Engineer: The target is a PadR family transcriptional regulator from Alphaproteobacteria: MTRTRVPSPQTKKILSALLDEGDRGDYGYELIRRLGIKSGTLYPILMRLADQGFMEAEWRDPSPPGRPPRQVYRLTARGVELARQNPPELGRNVRASTGPATA

The starting binder is a nanobody, numbered sequentially rather than by an antibody scheme: QVQLQESGGGLVQAGGSLRLSCAASGSIDSFENLDWDRQAPGKQRELVATIPFIGIAEYADSVKGRFTISRDNAKNTVYLQMNSLKPEDTAVYYCNAREETPDDPEPNYWGQGTQVTVSS

Predicted complex (target, then binder):
């Protein structure tokens, strides 16, 4: 960690989602949908990750022609390391310590 | 909800400059992109410039090298610096913000517009 504090639960979820996408990255609206977080929570976290060198944004051509281009977000190498060191609780679901949890 | 208000429009001679401002009544942190669009009489509205919350701005080909979009997140304000203005830049300019949802990625918030008129 570059700081003495562990990333917030929301930040851990975002890091894990971006880690899963690898170099392809992910769109903001997909992160909102998949993680159930609001845009007002997502974008400030993404900005902090970018400022700290953990994430970067790239313009991607729109799938349907005539739409504006959209930002895709992906982890840097430092961001991948941060994500791997800080998995969310959901990522260790169904381990021996979880017992009979159905989800 | 966030309100957007444009200012800085007016009458200017060809070759001149104007700076447009778009002040938001609240935080712009929830918007992935803030855009300037324009609409000339009898024409379709077109994207002029877009600035993402994170990353590098993009421009319509017709304004590249002449217009610059920028933002001041602390002041919740977006700017459009317009240089080397041409009569074909005459239009109502709109600030707009996109609230990303899985179902509707279209811009959801629009200002009332500011008139820019470029005379010969």
């Amino acid at each position: 960690m570059t700081r003495t504090r562990v990333p917030s639960p929301q930040t851990k979820k975002i890091l894990s989602a971006l880690l899963d996408e690898g170099d392809r990255g992910d769109y903001g609206y997909e992160l909102i949908r998949r993680l159930g977080i609001k845009s007002g929570t997502l974008y400030p976290i993404l900005m902090r990750l970018a400022d700290q060198g953990f994430m970067e944004a790239e313009w991607r051509d729109p799938s349907p022609p005539g739409r504006p281009p959209r930002q895709v977000y992906r982890l840097t190498a430092r961001g991948v390391e941060l994500a791997r060191q800080n998995p969310p609780e959901l990522g260790r679901n169904v381990r021996a310590s979880t017992g009979p949890a159905t989800a | 909800q966030v309100q957007l208000q444009e200012s800085g429009g007016g009458l200017v001679q060809a070759g001149g400059s104007l700076r447009l401002s778009c002040a938001a009544s609240g935080s712009i942190d929830s918007f992935e992109n803030l855009d300037w669009d324009r609409q000339a009489p009898g024409k379709q509205r077109e994207l002029v410039a877009t600035i993402p919350f994170i990353g590098i701005a993009e421009y319509a080909d017709s304004v590249k090298g002449r217009f610059t979009i920028s933002r001041d997140n602390a002041k919740n304000t977006v700017y459009l610096q317009m240089n080397s203005l041409k009569p074909e830049d005459t239009a109502v300019y709109y600030c707009n913000a996109r609230e990303e949802t899985p179902d509707d990625p279209e811009p959801n918030y629009w200002g009332q517009g500011t008139q820019v008129t470029v005379s010969s």

How does it sit?

Analyst: All structures and binding effects here are model predictions, with no assay behind them. In the binder's CDR1 loop, Glu32 hydrogen-bonds to target Tyr43 and Tyr73. CDR2 covers target Trp59 on a strand, and Tyr43, Leu46 and Met47 on a helix. CDR3 reaches target Tyr29, Arg33 and the stretch from Arg67 to Arg70. Each trial mutates the reference, meaning the best design so far.

Engineer: The first trial is E58Y in CDR2, where Glu58 rests against target Trp59. Would it help or hurt?

Analyst: Help, by prediction, so it enters the reference. Tyr58 touches both Trp59 and target Pro69, and an aromatic ring probably suits these flat surfaces better than a carboxylate.

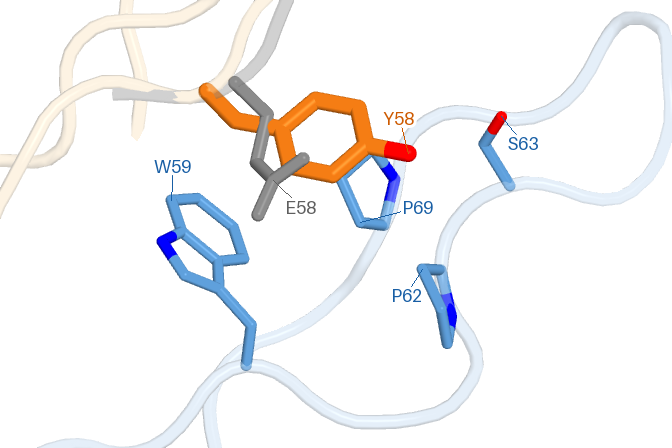
E58Y near Trp59 and Pro69, with the old side chain gray, the new one orange and target residues blue. Here and below, any dashes link polar atoms that lie close in one sampled model; the text counts only contacts that most of the models share.

Engineer: Ser30 grazes target Ser39, Gly40 and Tyr43, while CDR3's Glu99 has no steady partner. Which way does binding move with S30Y and E99Q?

Analyst: Predicted binding stays flat. Tyr30 meets target Pro44 and Gln99 brushes Ser39, apparently adding little.

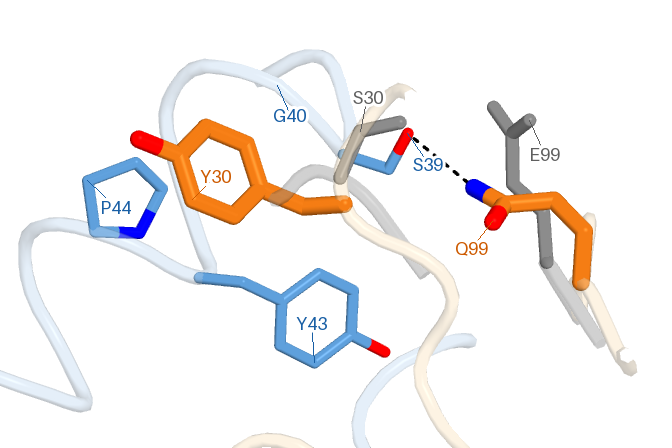
S30Y and E99Q with target Ser39, Gly40, Tyr43 and Pro44.

Engineer: CDR2's Ile56 makes a backbone hydrogen bond to target Trp59. Is the I56D variant worse than the reference?

Analyst: No, the predictions are comparable. Asp56 keeps the bond, which needs no particular side chain.

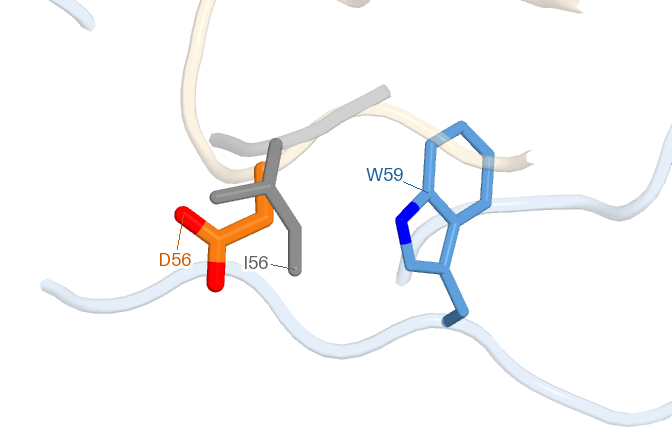
I56D beside target Trp59.

Engineer: Tyr58 spans target Trp59 and Pro69, and Glu99 is still unpartnered. Would Y58E with E99D help or hurt?

Analyst: Hurt, the model says. Asp99 hydrogen-bonds to target Ser39, but Glu58 loses Pro69. Undoing the earlier gain is the likely cause.

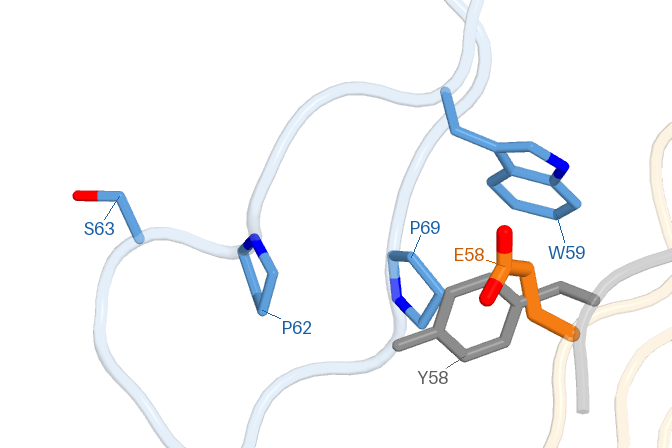
Y58E with target Trp59 and Pro69.

Engineer: CDR1's Asp29 just skims target Tyr43. Where does D29G take binding?

Analyst: Nowhere, in the prediction. Gly29 has no steady contact, while the binder's framework Leu47 reaches target Pro69. Asp29 seems to contribute little here.

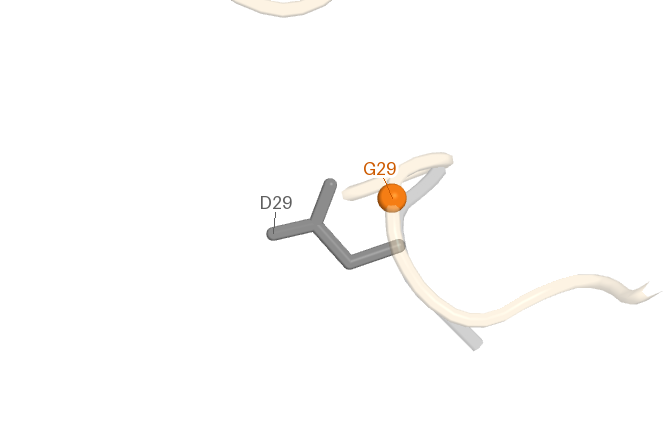
D29G, with no target residue close enough to draw.

Engineer: Next come Y58D and R98K. Tyr58 covers target Trp59 and Pro69, and CDR3's Arg98 leans on target Pro68. Is this variant worse?

Analyst: Yes, it is predicted worse. Asp58 keeps only Trp59 and Lys98 loses its contact, although binder Ile54 gains target Ala57. Either proline contact could be the loss that matters.

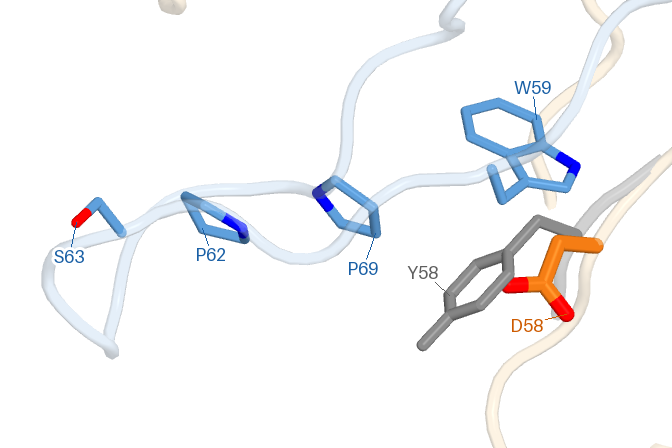
Y58D with target Trp59 and Pro69.

Engineer: CDR2's Phe53 lies against target Tyr43 and Met47. Would F53V help or hurt?

Analyst: It is predicted to help and joins the reference. Val53 keeps both partners, and binder Ile54 gains target Ala57. The smaller hydrophobic side chain may let the loop settle better.

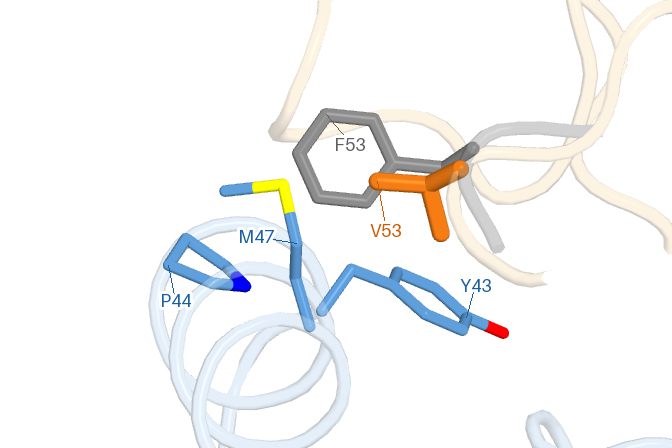
F53V against target Tyr43, Pro44 and Met47.

Engineer: Ser30 now has a backbone hydrogen bond to target Ser39. Which direction does S30N move things?

Analyst: Computed binding holds level. Asn30 touches target Gly40 instead, and binder Ile54 loses target Tyr73. The bond to Ser39 looks dispensable.

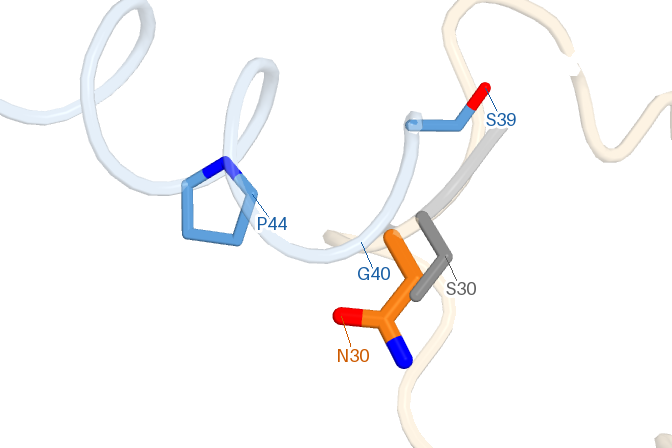
S30N near target Ser39, Gly40 and Pro44.

Engineer: In CDR3, Glu99 brushes target Ser39 and Pro102 rests on target Arg33. Are we worse off with E99R and P102A?

Analyst: Yes, according to the model. Arg99 lies against Ser39, but Ala102 hardly reaches Arg33. Binder Ser30 loses its bond, and Glu32 its packing against target Tyr73. Positive charge may suit this arginine-rich face poorly at position 99, though neither mutation is isolated.

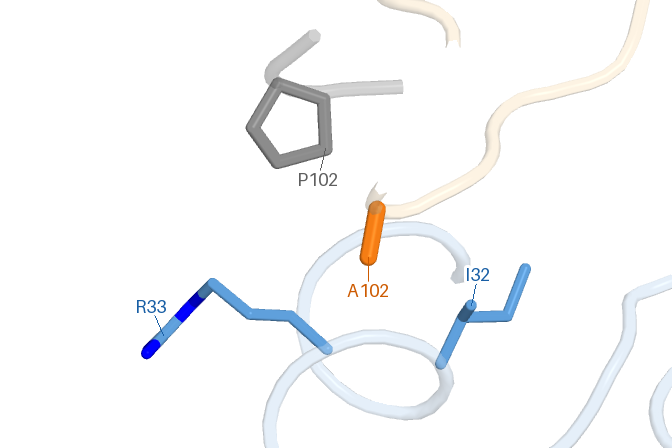
P102A near target Ile32 and Arg33, with the old binder laid onto the new pose.

Engineer: Ile54 nestles among target Leu46, Met47, Ala50, Met55, Ala57 and Tyr73, with a backbone hydrogen bond to Gln71. Does I54Y help or hurt?

Analyst: It hurts predicted binding. Tyr54 retains only Ala50, and binder Ser30 loses its bond. The ring is probably too bulky for this hydrophobic hollow between helix and strand.

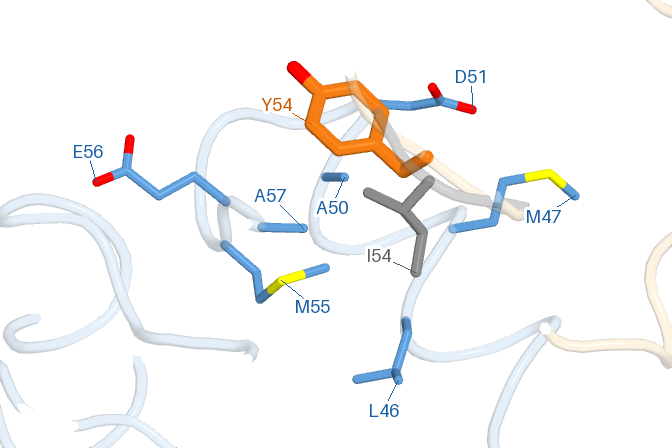
I54Y among target Leu46, Met47, Ala50, Met55 and Ala57.

Engineer: I56D returns, now alongside Val53, with Ile56 still bonded through the backbone to target Trp59. Which way does it go?

Analyst: Neither way, by prediction. The bond again survives, so the side chain seems unimportant in this setting.

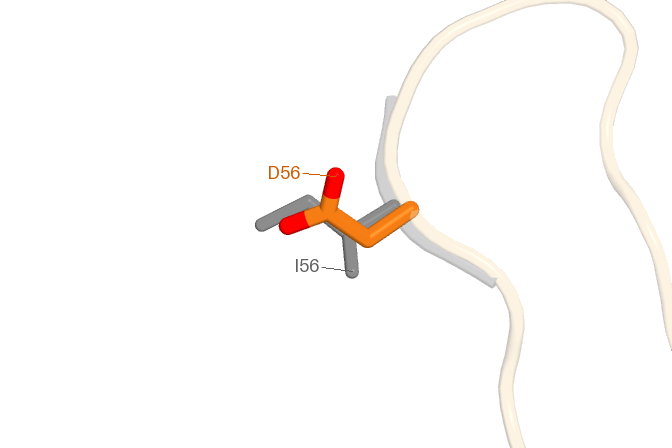
I56D, with no target residue within drawing range.

Engineer: P102M replaces the proline resting on target Arg33. Is that variant worse?

Analyst: No, it is modelled as comparable. Met102 only grazes target Tyr29, and binder Ser30 loses its bond, which suggests that neither original contact is essential.

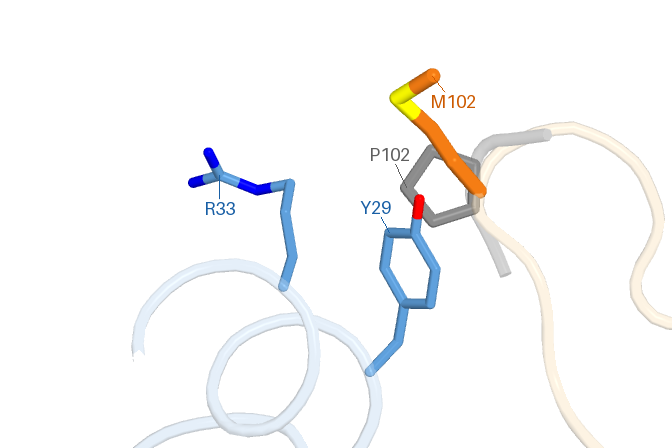
P102M with target Tyr29 and Arg33.

Engineer: In CDR2, Pro52 touches target Trp59 and Gln71, while binder Ala57 has no steady contact. Would P52S with A57T help or hurt?

Analyst: Help, the model says, and both are carried forward. Ser52 keeps Trp59 and hydrogen-bonds to Gln71, as does binder Asn33. Thr57 makes a backbone hydrogen bond to Trp59, and Ile56 gains target Ala57 and Glu58. Ser30 loses its bond, and Ile54 loses Met47 and its Gln71 bond. The loop may fit the strand better, but credit belongs to the pair.

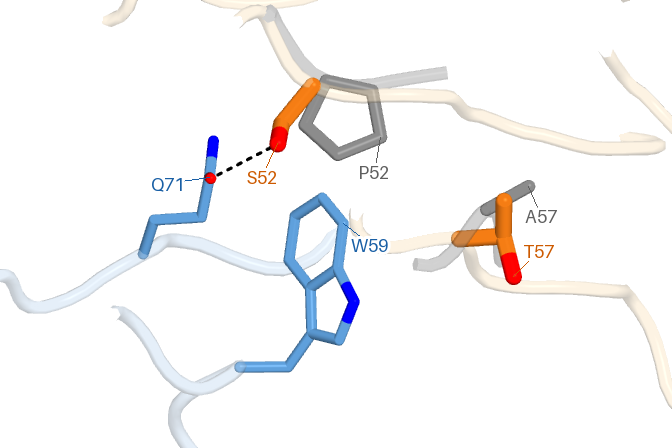
P52S and A57T with target Trp59 and Gln71.

Engineer: Ser30 skims the target helix from Ser39 to Pro44, and Glu32 hydrogen-bonds and packs with target Tyr43 and Tyr73. Where do S30D and E32M move binding?

Analyst: Sharply downward, in the prediction. Neither new residue holds a contact. Binder Phe31 settles on the helix, but Asp29 and Val53 lose target Met47, and Asn33 loses its bond. I suspect position 32, since methionine cannot replace the carboxylate's bonds to the tyrosine hydroxyls.

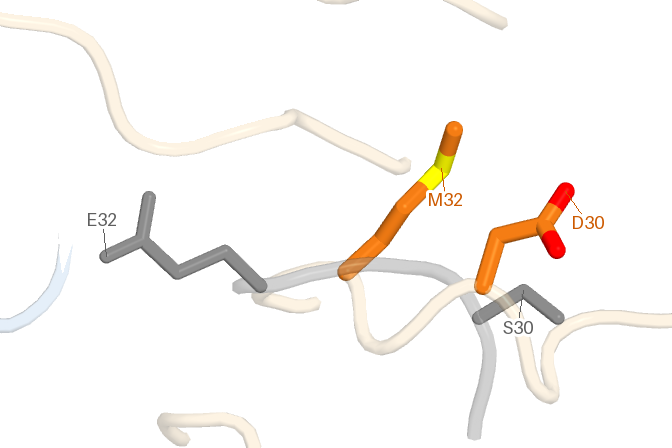
E32M and S30D, with the old binder laid onto the new pose and no target residue near enough to draw.

Engineer: Phe31 grazes target Tyr43, and Glu100 lies along target Arg70. Is a variant with F31Y and E100D worse?

Analyst: No, they are computed to be comparable. Tyr31 still grazes Tyr43, and Asp100 shifts to target Tyr29. Both mutations conserve the chemistry, which may explain the tolerance.

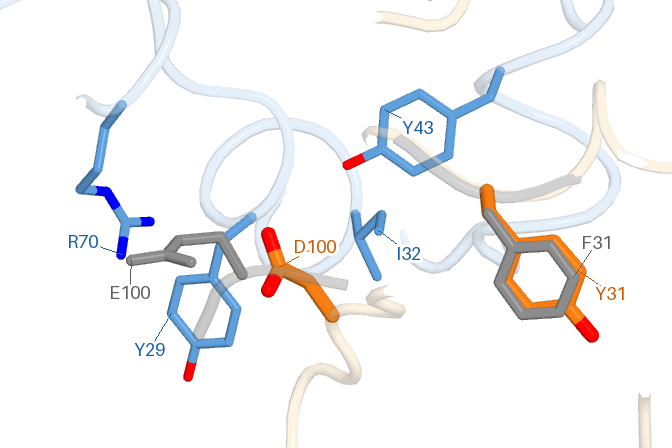
E100D and F31Y near target Tyr29, Tyr43 and Arg70, with the old binder laid onto the new pose.

Engineer: Ile56 now touches target Ala57, Glu58, Trp59 and Gln71, and Glu99 hydrogen-bonds to target Ser39. Would I56D with E99D help or hurt?

Analyst: They are predicted to help, and both enter the reference. Asp56 keeps Trp59 and hydrogen-bonds to Gln71, while Asp99 retains Ser39. Binder Asn33 loses its Gln71 bond, Ile54 loses target Leu46, and Pro105 loses target Arg67. I56D alone was neutral earlier, so the remodelled CDR2 may now position it better, or Asp99 may be responsible.

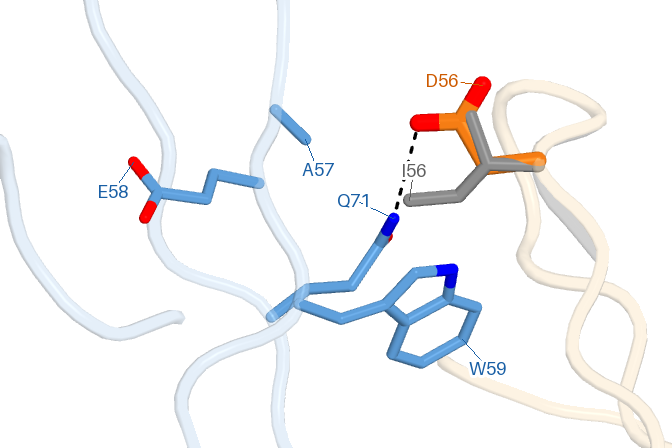
I56D with target Ala57, Glu58, Trp59 and Gln71.

Engineer: Asp29 touches target Met47, and Glu32 still bonds to target Tyr43 and Tyr73. Which direction do D29G and E32Y take us?

Analyst: Predicted binding falls steeply, and the pose shifts. Both positions lose steady contact, and Asp99 loses its bond. Binder Phe31 gains target Tyr43 and Pro44, and Arg98 bonds to the backbone of target Pro69. D29G alone was neutral on an earlier reference, so suspicion again falls on losing Glu32.

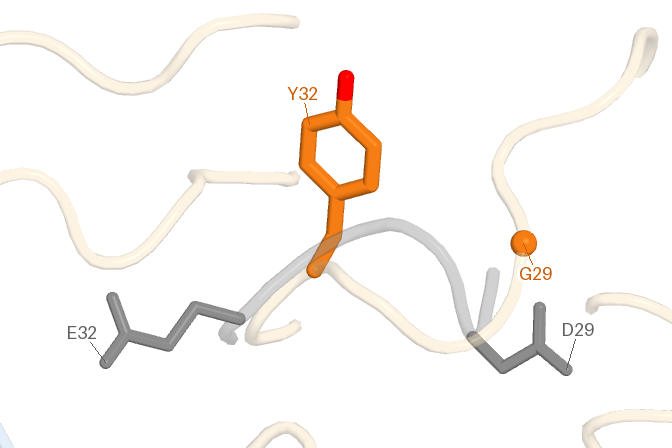
E32Y and D29G, with the old binder laid onto the new pose and no target residue near enough to draw.

Engineer: Ser52 touches target Trp59 and bonds to Gln71, while Thr57 has its backbone bond to Trp59. Is the S52E, T57S variant worse?

Analyst: Yes, far worse by prediction. The model cannot place it reliably, so there are no contacts to interpret. Glutamate might crowd the serine's site, but that is a guess.

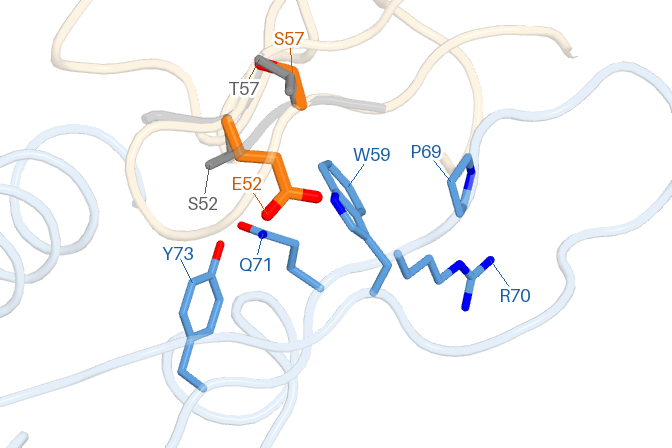
S52E and T57S near target Trp59 and Gln71, with the variant laid onto the earlier design's pose.

Engineer: CDR1's Asn33 only brushes target Trp59, and CDR3's Pro107 has no steady partner. Would N33F with P107R help or hurt?

Analyst: Help, as modelled, and both are kept. Phe33 fits against target Trp59, Arg70 and Gln71. Arg107 reaches target Ser39, and binder Asp99 gains target Tyr43. The ring plausibly fills spare space, though either mutation could supply the gain.

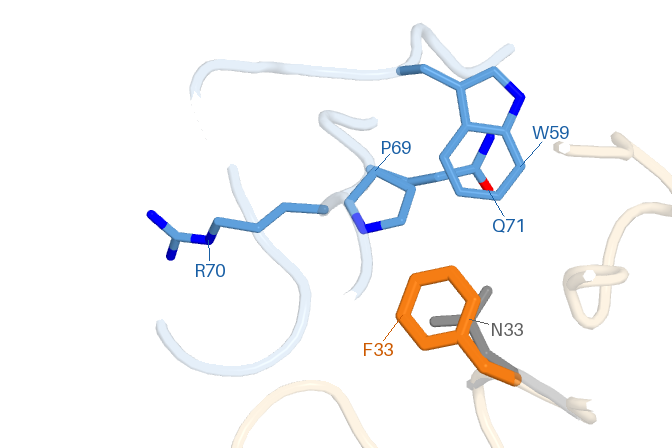
N33F with target Trp59, Arg70 and Gln71.

Engineer: Which design is best overall?

Analyst: That one, carrying N33F, P52S, F53V, I56D, A57T, E58Y, E99D and P107R. It is predicted to be far better than the start, with a confidently modelled interface: QVQLQESGGGLVQAGGSLRLSCAASGSIDSFEFLDWDRQAPGKQRELVATISVIGDTYYADSVKGRFTISRDNAKNTVYLQMNSLKPEDTAVYYCNARDETPDDPERNYWGQGTQVTVSS

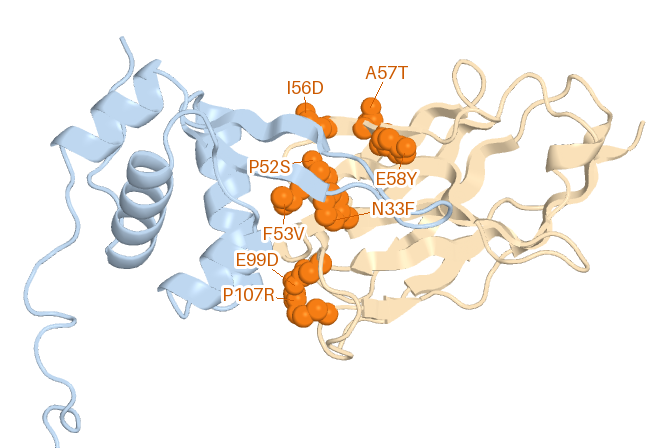
The final complex, with the target pale blue, the binder pale orange and side chains that differ from the start as orange spheres.

Engineer: What does this target want from a binder?

Analyst: The predictions favor aromatic rings around target Trp59, from binder Tyr58 and probably Phe33. They favor compact hydrophobic residues, Val53 and Ile54, against the helix and neighboring strand. The favored polar set is binder Glu32 for target Tyr43 and Tyr73, Ser52 and Asp56 for target Gln71, and Asp99 for target Ser39. Binder Thr57 adds a backbone bond to Trp59, and Glu100 forms a salt bridge with target Arg70.

They argue against tyrosine at binder position 54 and acids at 58. With less certainty, because those mutations came in pairs, they also disfavor replacing Glu32, glutamate at 52 and arginine at 99.